The target was a molybdenum carrier protein from Pseudomonadota.

Target sequence: MIVSELRKVVSGGQTGVDRAALDTALERGIACDGWCPQGRLAEDGPLPPRYPLTELPGGGSRRTRANVADSDATLIVYFEELRGGTLETLRDCLTLDKPFKLIDAALVPAARAAEAVARFLGRHRIEVLNVAGPRASQWCGGYAYARELLIRLLAGQRTP

Starting binder sequence: MKKKLTKKDRKKVKKEFDRLYPKLFYLMMINNSEFKSPEEVRKQFLKIAKVLRKSLIKDAKKKQ

Computed backbone of the complex, before any changes:
């Protein structure tokens, strides 16, 4: 049986796009998890216990790869330039043969991105979605953008 | 004593890039075409392919 509806969101728990994914999943009652650093550290300090993340020792590349590997597909949001951990995520998707949806937030409004992501999820029959993008220090608008995208996606609403 | 890539390492980077390049092209064309003209998607693809290559070079230098 193929389930077209999203069952789980995966994220590393970093500020920005990562955090928005976890917050939205928790608010909507969608399961979420992911690999975070030993000590549960993010750019803004220790992650609160409410985020159901599992610590993974080693470098950030290992955690990024694990989050991709544990998911059916990855949503990659970036703003203008693909760089840093977000670029590493793309590389992991390519090397692990995992589907990805790439969104340039500078060009695509969040509402339209939500529609495109919904089609992507249905096309690949995605149940577990990893979400990656810039941290707040790289793009201050990332949290708000990813929140709007994911709220619309998880509500099942689509904007023409 | 230089930190430049060896001939062997450059060859390995090229091999890995050549393996990933068509995967990137295929997935971007099928997943992004709905937003942009085919020419705009190609332009975005080439930009991302360039940063992908730089990332592989950077990783190879780190191993040295």
């Amino acid at each position: 049986m193929i389930v077209s509806e999203l069952r789980k969101v995966v994220s590393g728990g970093q500020t920005g796009v990562d955090r928005a994914a976890l917050d939205t999943a928790l608010e909507r009652g969608i399961a979420c998890d992911g690999w975070c650093p030993q000590g549960r550290l993010a750019e803004d300090g220790p992650l609160p216990p409410r985020y159901p993340l599992t610590e993974l020792p080693g470098g950030g590349s290992r955690r990024t790869r694990a989050n991709v590997a544990d998911s059916d597909a990855t949503l990659i949001v970036y703003f203008e330039e693909l760089r840093g951990g977000t670029l590493e995520t793309l590389r992991d998707c390519l090397t692990l043969d995992k589907p990805f949806k790439l969104i340039d937030a500078a060009l695509v409004p969040a509402a339209r991105a939500a529609e495109a992501v919904a089609r992507f999820l249905g096309r690949h029959r995605i149940e577990v979605l990893n979400v990656a993008g810039p941290r707040a220090s790289q793009w201050c608008g990332g949290y708000a953008y990813a929140r709007e995208l994911l709220i619309r996606l998880l509500a099942g609403q689509r904007t023409p | 004593m230089k930190k430049k890539l060896t001939k062997k390492d450059r060859k390995k980077v090229k091999k890995e890039f050549d393996r990933l390049y068509p995967k990137l092209f295929y997935l971007m064309m099928i997943n992004n075409s709905e937003f942009k003209s085919p020419e705009e998607v190609r332009k975005q693809f080439l930009k991302i392919a360039k940063v992908l290559r730089k990332s592989l070079i950077k990783d190879a230098k780190k191993k040295q």

All structures and effects described here were predicted by computation, and none was measured in an experiment.

Round 1 tested D18->E, at a position in the binder's first helix with no stable target contact. The substitution had no predicted effect on binding. The longer glutamate made no steady contact either. The starting design remained the baseline, the best design so far, which changed only when a round improved on it.

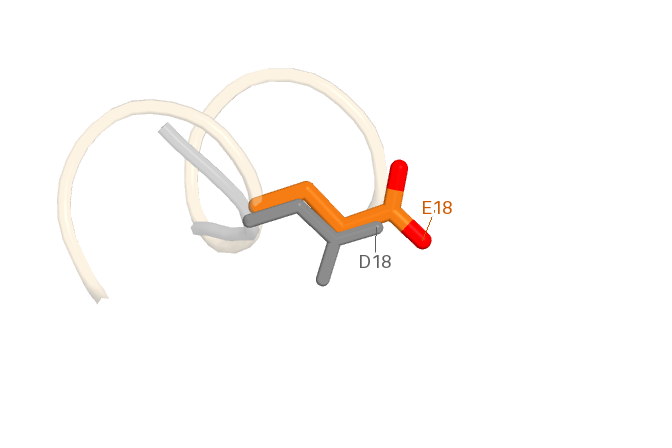
D18->E, with no target residue near enough to draw; close-ups show old side chains in gray, new ones in orange and target residues in blue. Here and below, any dashes link polar atoms that lie close in one sampled model; the text goes by what most predictions agree on, which may be fewer bonds.

Round 2 tested R19->F + L24->V + F35->M. In the first helix, R19 grazed the target's T95 and L24 lay against its L90 and L94, while F35, in the loop between the helices, rested on target V108, R112 and A116. The set was expected to weaken the complex. F19 found no steady partner, V24 kept only L94 and M35 only R112. Thinner hydrophobic packing was a likely cause.

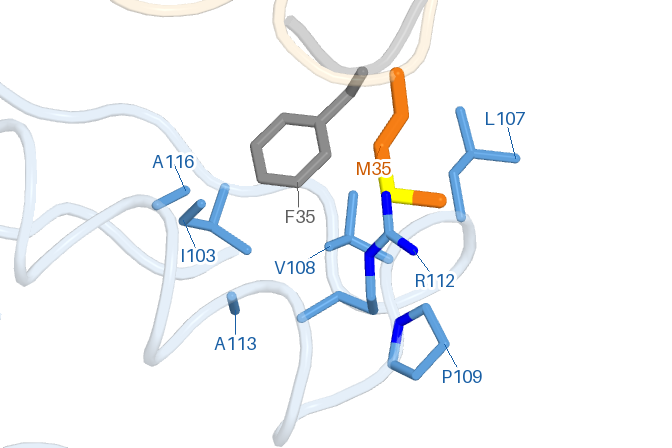
F35->M near target V108, R112 and A116.

Round 3 tested L20->D + L24->E + F35->T. L20 sat against the target's L94 and T95, alongside the nonpolar contacts of L24 and F35. The variant's predicted affinity was far below the baseline's, and it could not be placed reliably on the target. Burying carboxylates against leucines would be costly, although the loss of the aromatic ring may also have mattered.

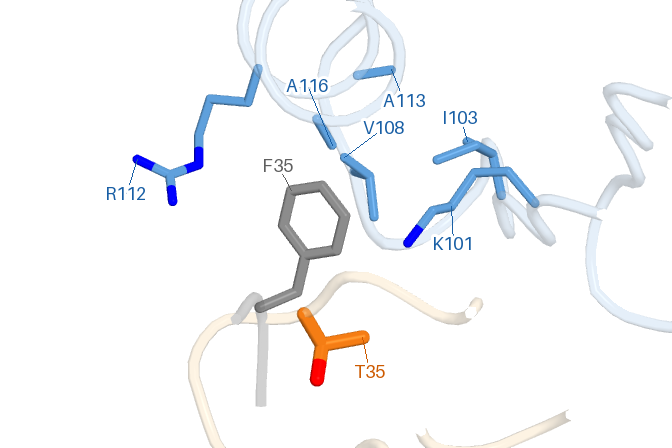
F35->T near target V108, R112 and A116.

Round 4 tested L24->M + M28->I + E34->F. L24 touched target L90 and L94, M28 touched target L102, and the loop residue E34 formed salt bridges with target K101, R119 and R123. Together, the substitutions greatly impaired modelled binding. The binder shifted: M24 kept only L94, I28 stayed on L102, and F34 merely brushed target D104 and V108. The salt bridges may have gone without enough new packing to replace them.

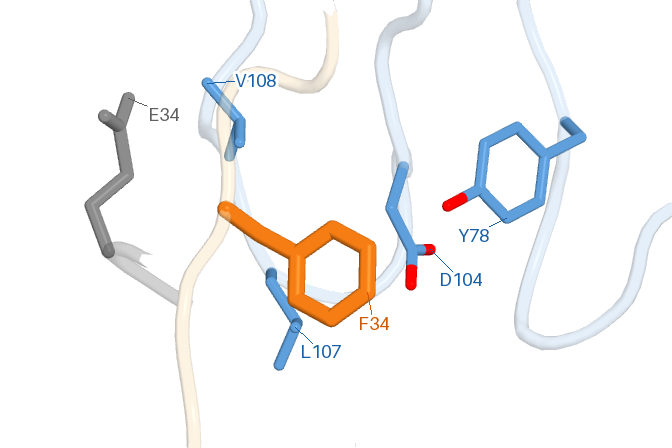
E34->F in superposed models, with target Y78, D104, L107 and V108.

Round 5 tested K23->I + F35->L + L52->F. K23 lay against target L94, hydrogen-bonded to its backbone and paired with target D97. F35 covered target V108, R112 and A116, and L52, in the second helix, leaned on target R91. In this binder, the combination reduced predicted binding. I23 hardly reached L94 and L35 lost R112, although F52 added L94 and binder K36 paired with target D104. The lost polar anchoring at position 23 plausibly outweighed those gains.

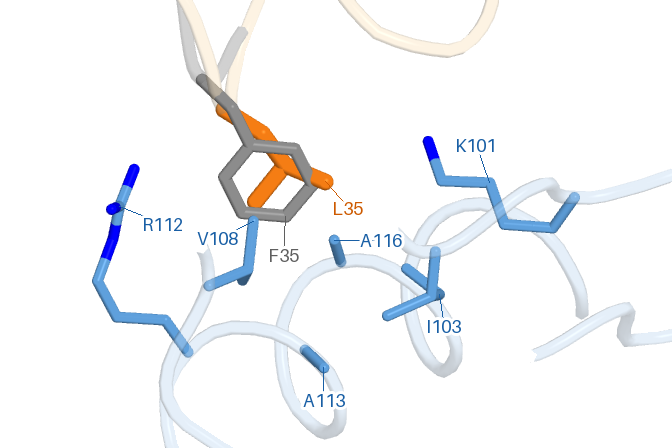
F35->L near target V108, R112 and A116.

Round 6 tested E16->V + L56->A. E16 made only glancing contact with the target's T95, as did L56 with its R91. The pair was expected to weaken the complex severely, and no dependable binding arrangement emerged. Such marginal contacts did not explain so large a loss.

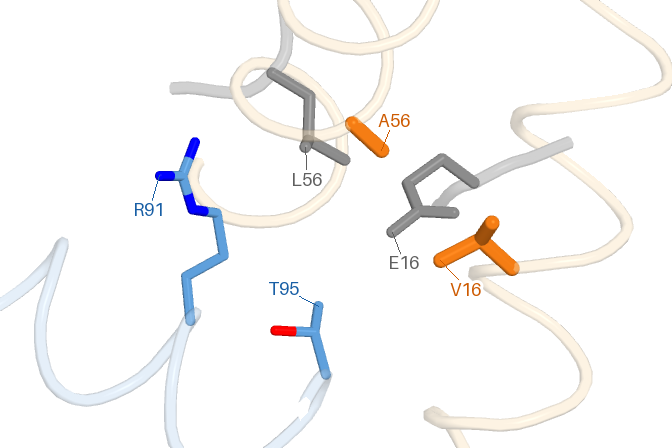
E16->V + L56->A with target T95 and R91.

Round 7 tested E34->R + K47->F + D59->H. E34 paired with the target's K101, R119 and R123. In the second helix, K47 grazed target E80 and D59 formed a salt bridge with target R91. Computed affinity was much lower than the baseline's, and the binder's placement became uncertain. An arginine facing a basic patch was a likely liability, though it was not tested alone.

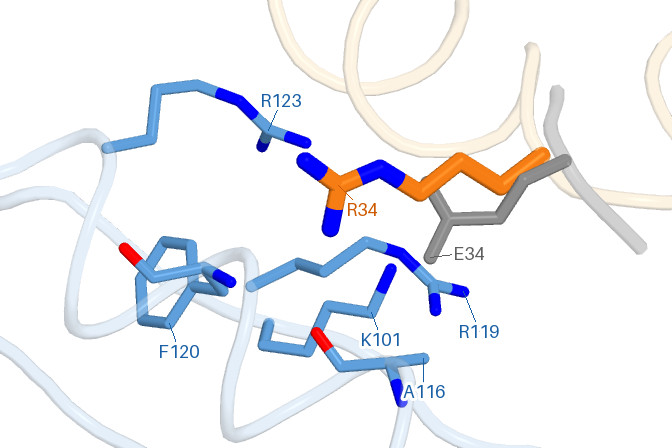
E34->R in superposed models, with target K101, R119 and R123.

Round 8 tested L52->H, replacing the leucine that lay along target R91. The substitution sharply impaired predicted binding and left no trustworthy model of the complex. The site, bordered by the aliphatic stem of R91 and by target L94, probably suited a nonpolar side chain better than a polar imidazole.

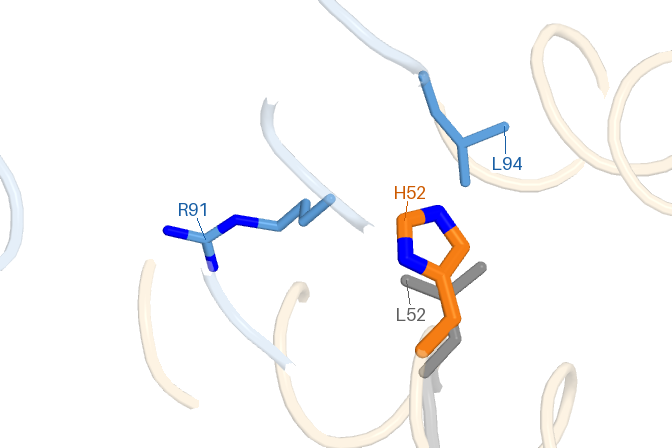
L52->H beside target R91 and L94.

Round 9 tested L56->E, at the leucine just within reach of target R91. Introducing it lowered modelled binding. E56 formed a salt bridge with R91, but binder S55 lost its packing on target L87. An exposed ion pair may have been worth less than the leucine's support for local packing.

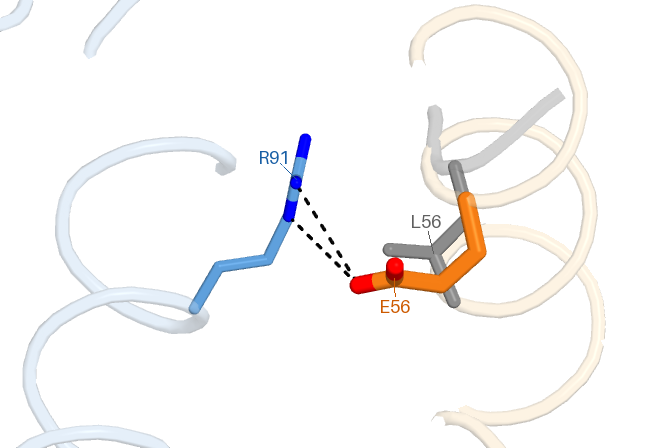
L56->E beside target R91.

Round 10 tested S55->N. This serine in the second helix touched target L87 and hydrogen-bonded to target R91. The substitution was expected to strengthen the complex. N55 kept both interactions, while binder L56 settled against R91 and binder N32 against target K101. The larger amide perhaps filled the space better while still accepting a hydrogen bond. This variant became the baseline.

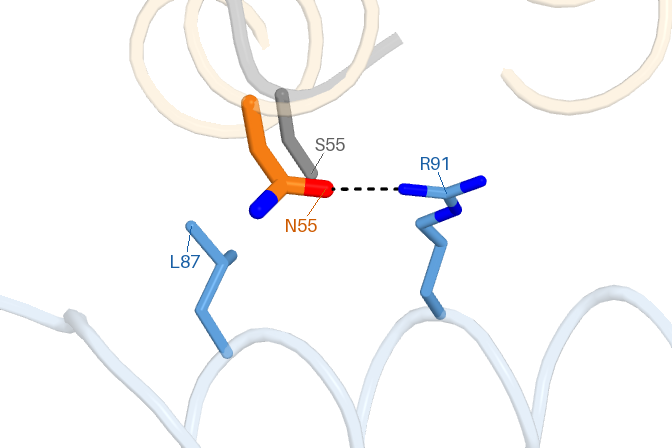
S55->N with target L87 and R91.

Round 11 tested L56->R, with the leucine now resting on target R91. Predicted affinity fell far below the baseline's, and no convincing bound position was found. Repulsion from R91 may have contributed, but glutamate had also fared poorly here, suggesting that the leucine's nonpolar bulk mattered too.

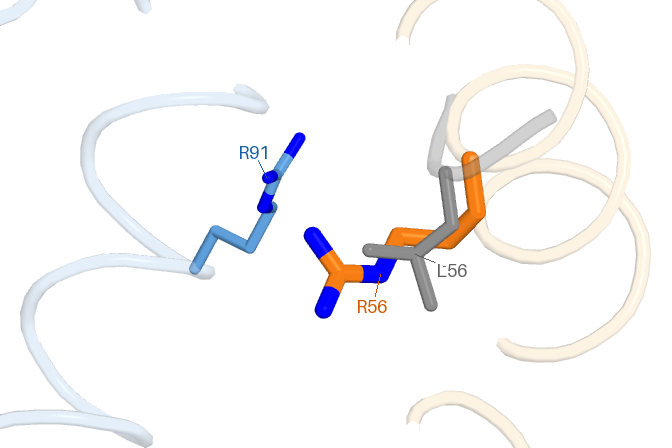
L56->R in superposed models, with target R91.

Round 12 tested E34->D. In this baseline, E34 paired with target K101 and R119 and touched target A116. The substitution made little difference to computed binding and was not kept. D34 preserved the same contacts, so the shorter acid apparently still reached the basic patch.

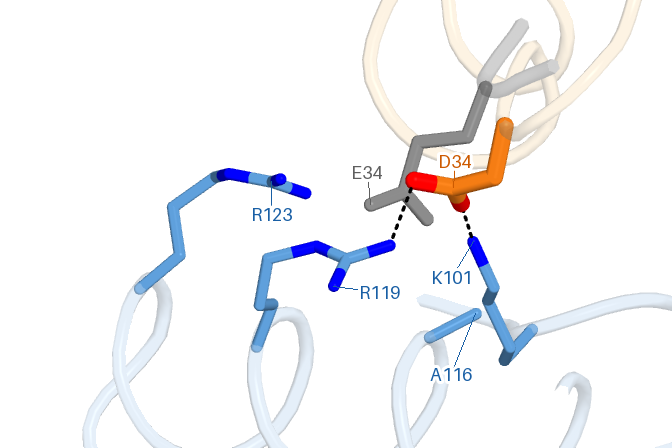
E34->D with target K101, A116, R119 and R123.

Round 13 tested L20->K + N55->D. L20 lay on the target's L94 and T95, while N55 touched its L87 and hydrogen-bonded to its R91. In this binder, the pair greatly reduced predicted binding. The binder moved, K20 only skimmed T95, and D55 paired with R91 but left L87. Binder K23 also lost its hold on target L94 and D97. Either new charge could have unsettled the nonpolar packing around it.

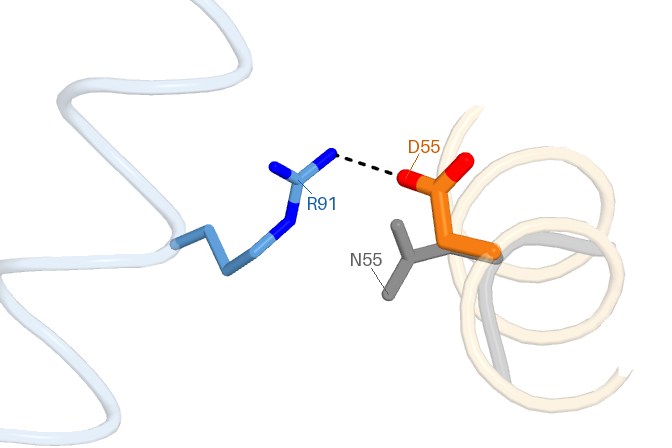
N55->D in superposed models, with target R91.

Round 14 tested D59->E, lengthening the acid paired with target R91. This was expected to leave the complex about as stable, and the baseline stayed. E59 lost the salt bridge and lay near the like-charged target E88, so that bridge was probably not essential.

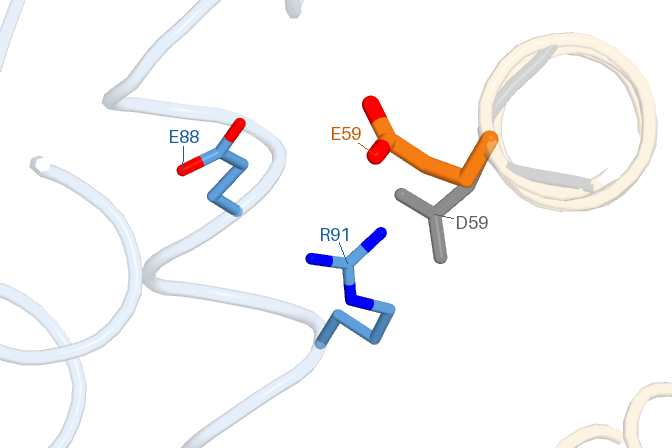
D59->E with target E88 and R91.

Round 15 tested L27->M + E34->V. L27, in the first helix, rested on target F100, and E34 paired with target K101 and R119 and touched A116. The variant's modelled affinity exceeded the baseline's. M27 spread across target P99, F100 and H124, V34 met target V108, and binder L24 gained F100. Broader packing seemingly outweighed the lost salt bridges and the contacts lost by binder N32, though neither substitution could be credited alone. Both entered the baseline.

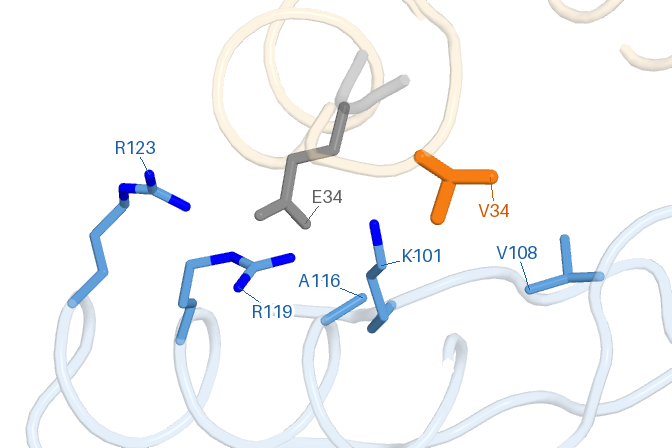
E34->V with target K101, V108, A116 and R119.

Round 16 tested K23->R + S33->D + E40->H. K23 engaged target L94 and D97. The loop residue S33 touched target A116 and made a backbone hydrogen bond to target R119, while E40, in the second helix, had no stable partner. The set improved predicted binding. R23 kept the lysine's interactions, added a hydrogen bond to the target's T95 backbone and packed against D97. D33 formed salt bridges with target K101 and R119, and H40 only grazed target L107. The guanidinium's extra hydrogen bonding and the return of an acid to the basic patch were both plausible contributors. All three were carried forward.

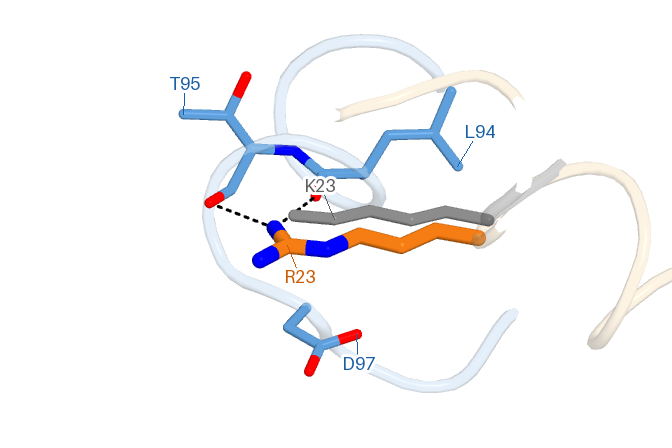
K23->R with target L94, T95 and D97.

Round 17 tested K15->A, at a first-helix position without lasting target contact. Introducing it had no appreciable effect on computed binding, and it was not adopted. The alanine likewise stayed clear of the target.

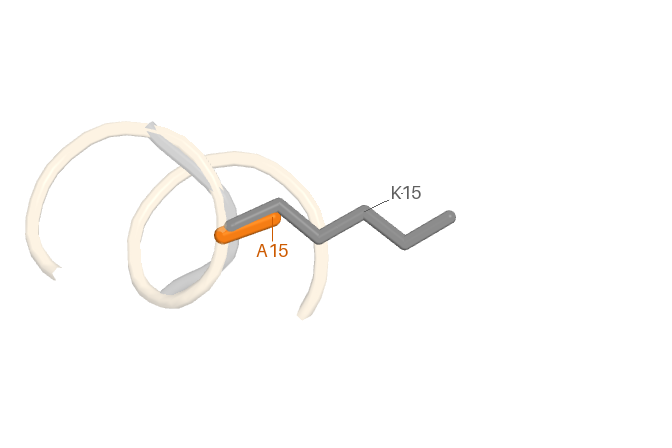
K15->A, with no target residue near enough to draw.

Round 18 tested K4->R, in the binder's N-terminal loop, where the lysine had no steady target partner. The complex was expected to be essentially unchanged, and K4 was retained. The arginine preserved the charge and gained no contact.

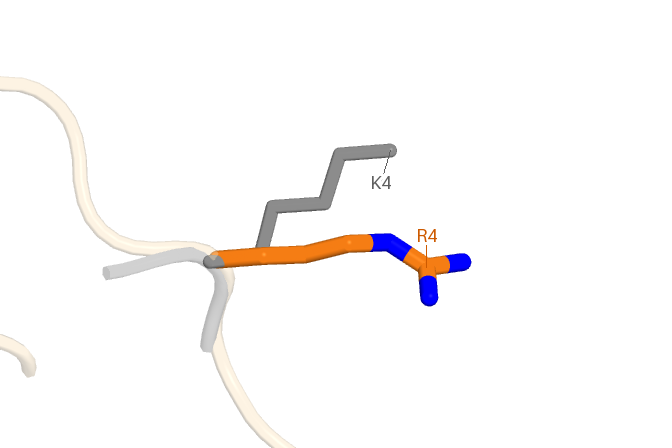
K4->R, with no target residue near enough to draw.

Round 19 tested V51->A + I57->T, both in the second helix. V51 touched target L87, and I57 had no stable contact. Predicted affinity was about the same as the baseline's, so neither was kept. A51 still reached L87 and T57 remained off the interface, suggesting that a methyl group sufficed at position 51.

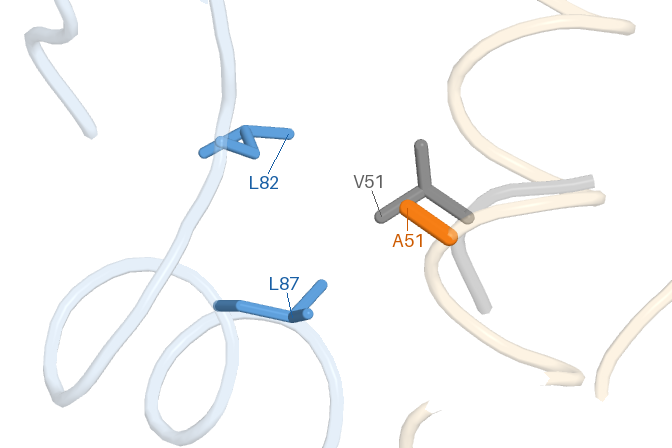
V51->A with target L82 and L87.

The best design came from round 16 and carried K23->R + L27->M + S33->D + E34->V + E40->H + S55->N. It was predicted to bind far better than the starting binder, with a confidently modelled interface.

Final binder sequence: MKKKLTKKDRKKVKKEFDRLYPRLFYMMMINNDVFKSPEHVRKQFLKIAKVLRKNLIKDAKKKQ

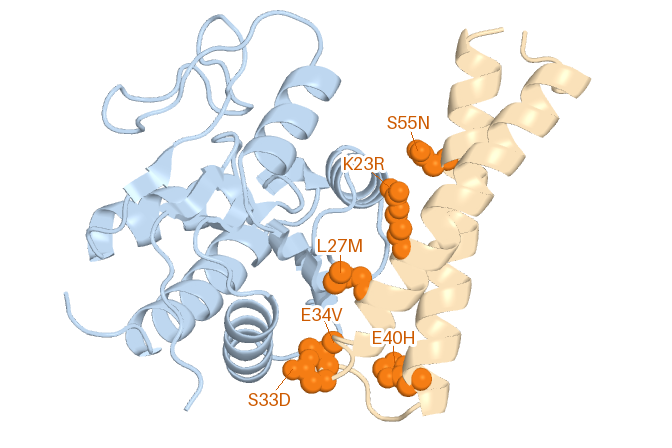
The final complex, with the target in pale blue, the binder in pale orange and side chains that differ from the start as orange spheres.

Overall, the predictions favored nonpolar binder residues L20, L24, M27 and M28 over the target surface formed by L90, L94, F100 and L102. At its edge, they favored a long, basic hydrogen-bond donor at position 23, facing target D97 and the backbone of L94 and T95. In the loop, the best design used N31, never varied, to hydrogen-bond with target K101, R123 and H124, an acid at 33 for target K101 and R119, and a small hydrophobic residue at 34 for target V108. On the second helix, the predictions favored leucines at 52 and 56 and a neutral amide at 55 around target R91, with I48 on target L82 and valine or alanine at 51 on target L87. An acid at 59 could pair with R91, though that bridge appeared dispensable.

The predictions disfavored histidine at 52 and either charge at 56. Variants with charges at 20, 24 or 55, smaller side chains at 35, or arginine or phenylalanine at 34 also fared poorly, although these were only tested alongside other substitutions. A new salt bridge did not pay when nearby packing was lost, and single substitutions away from the interface brought no predicted gain.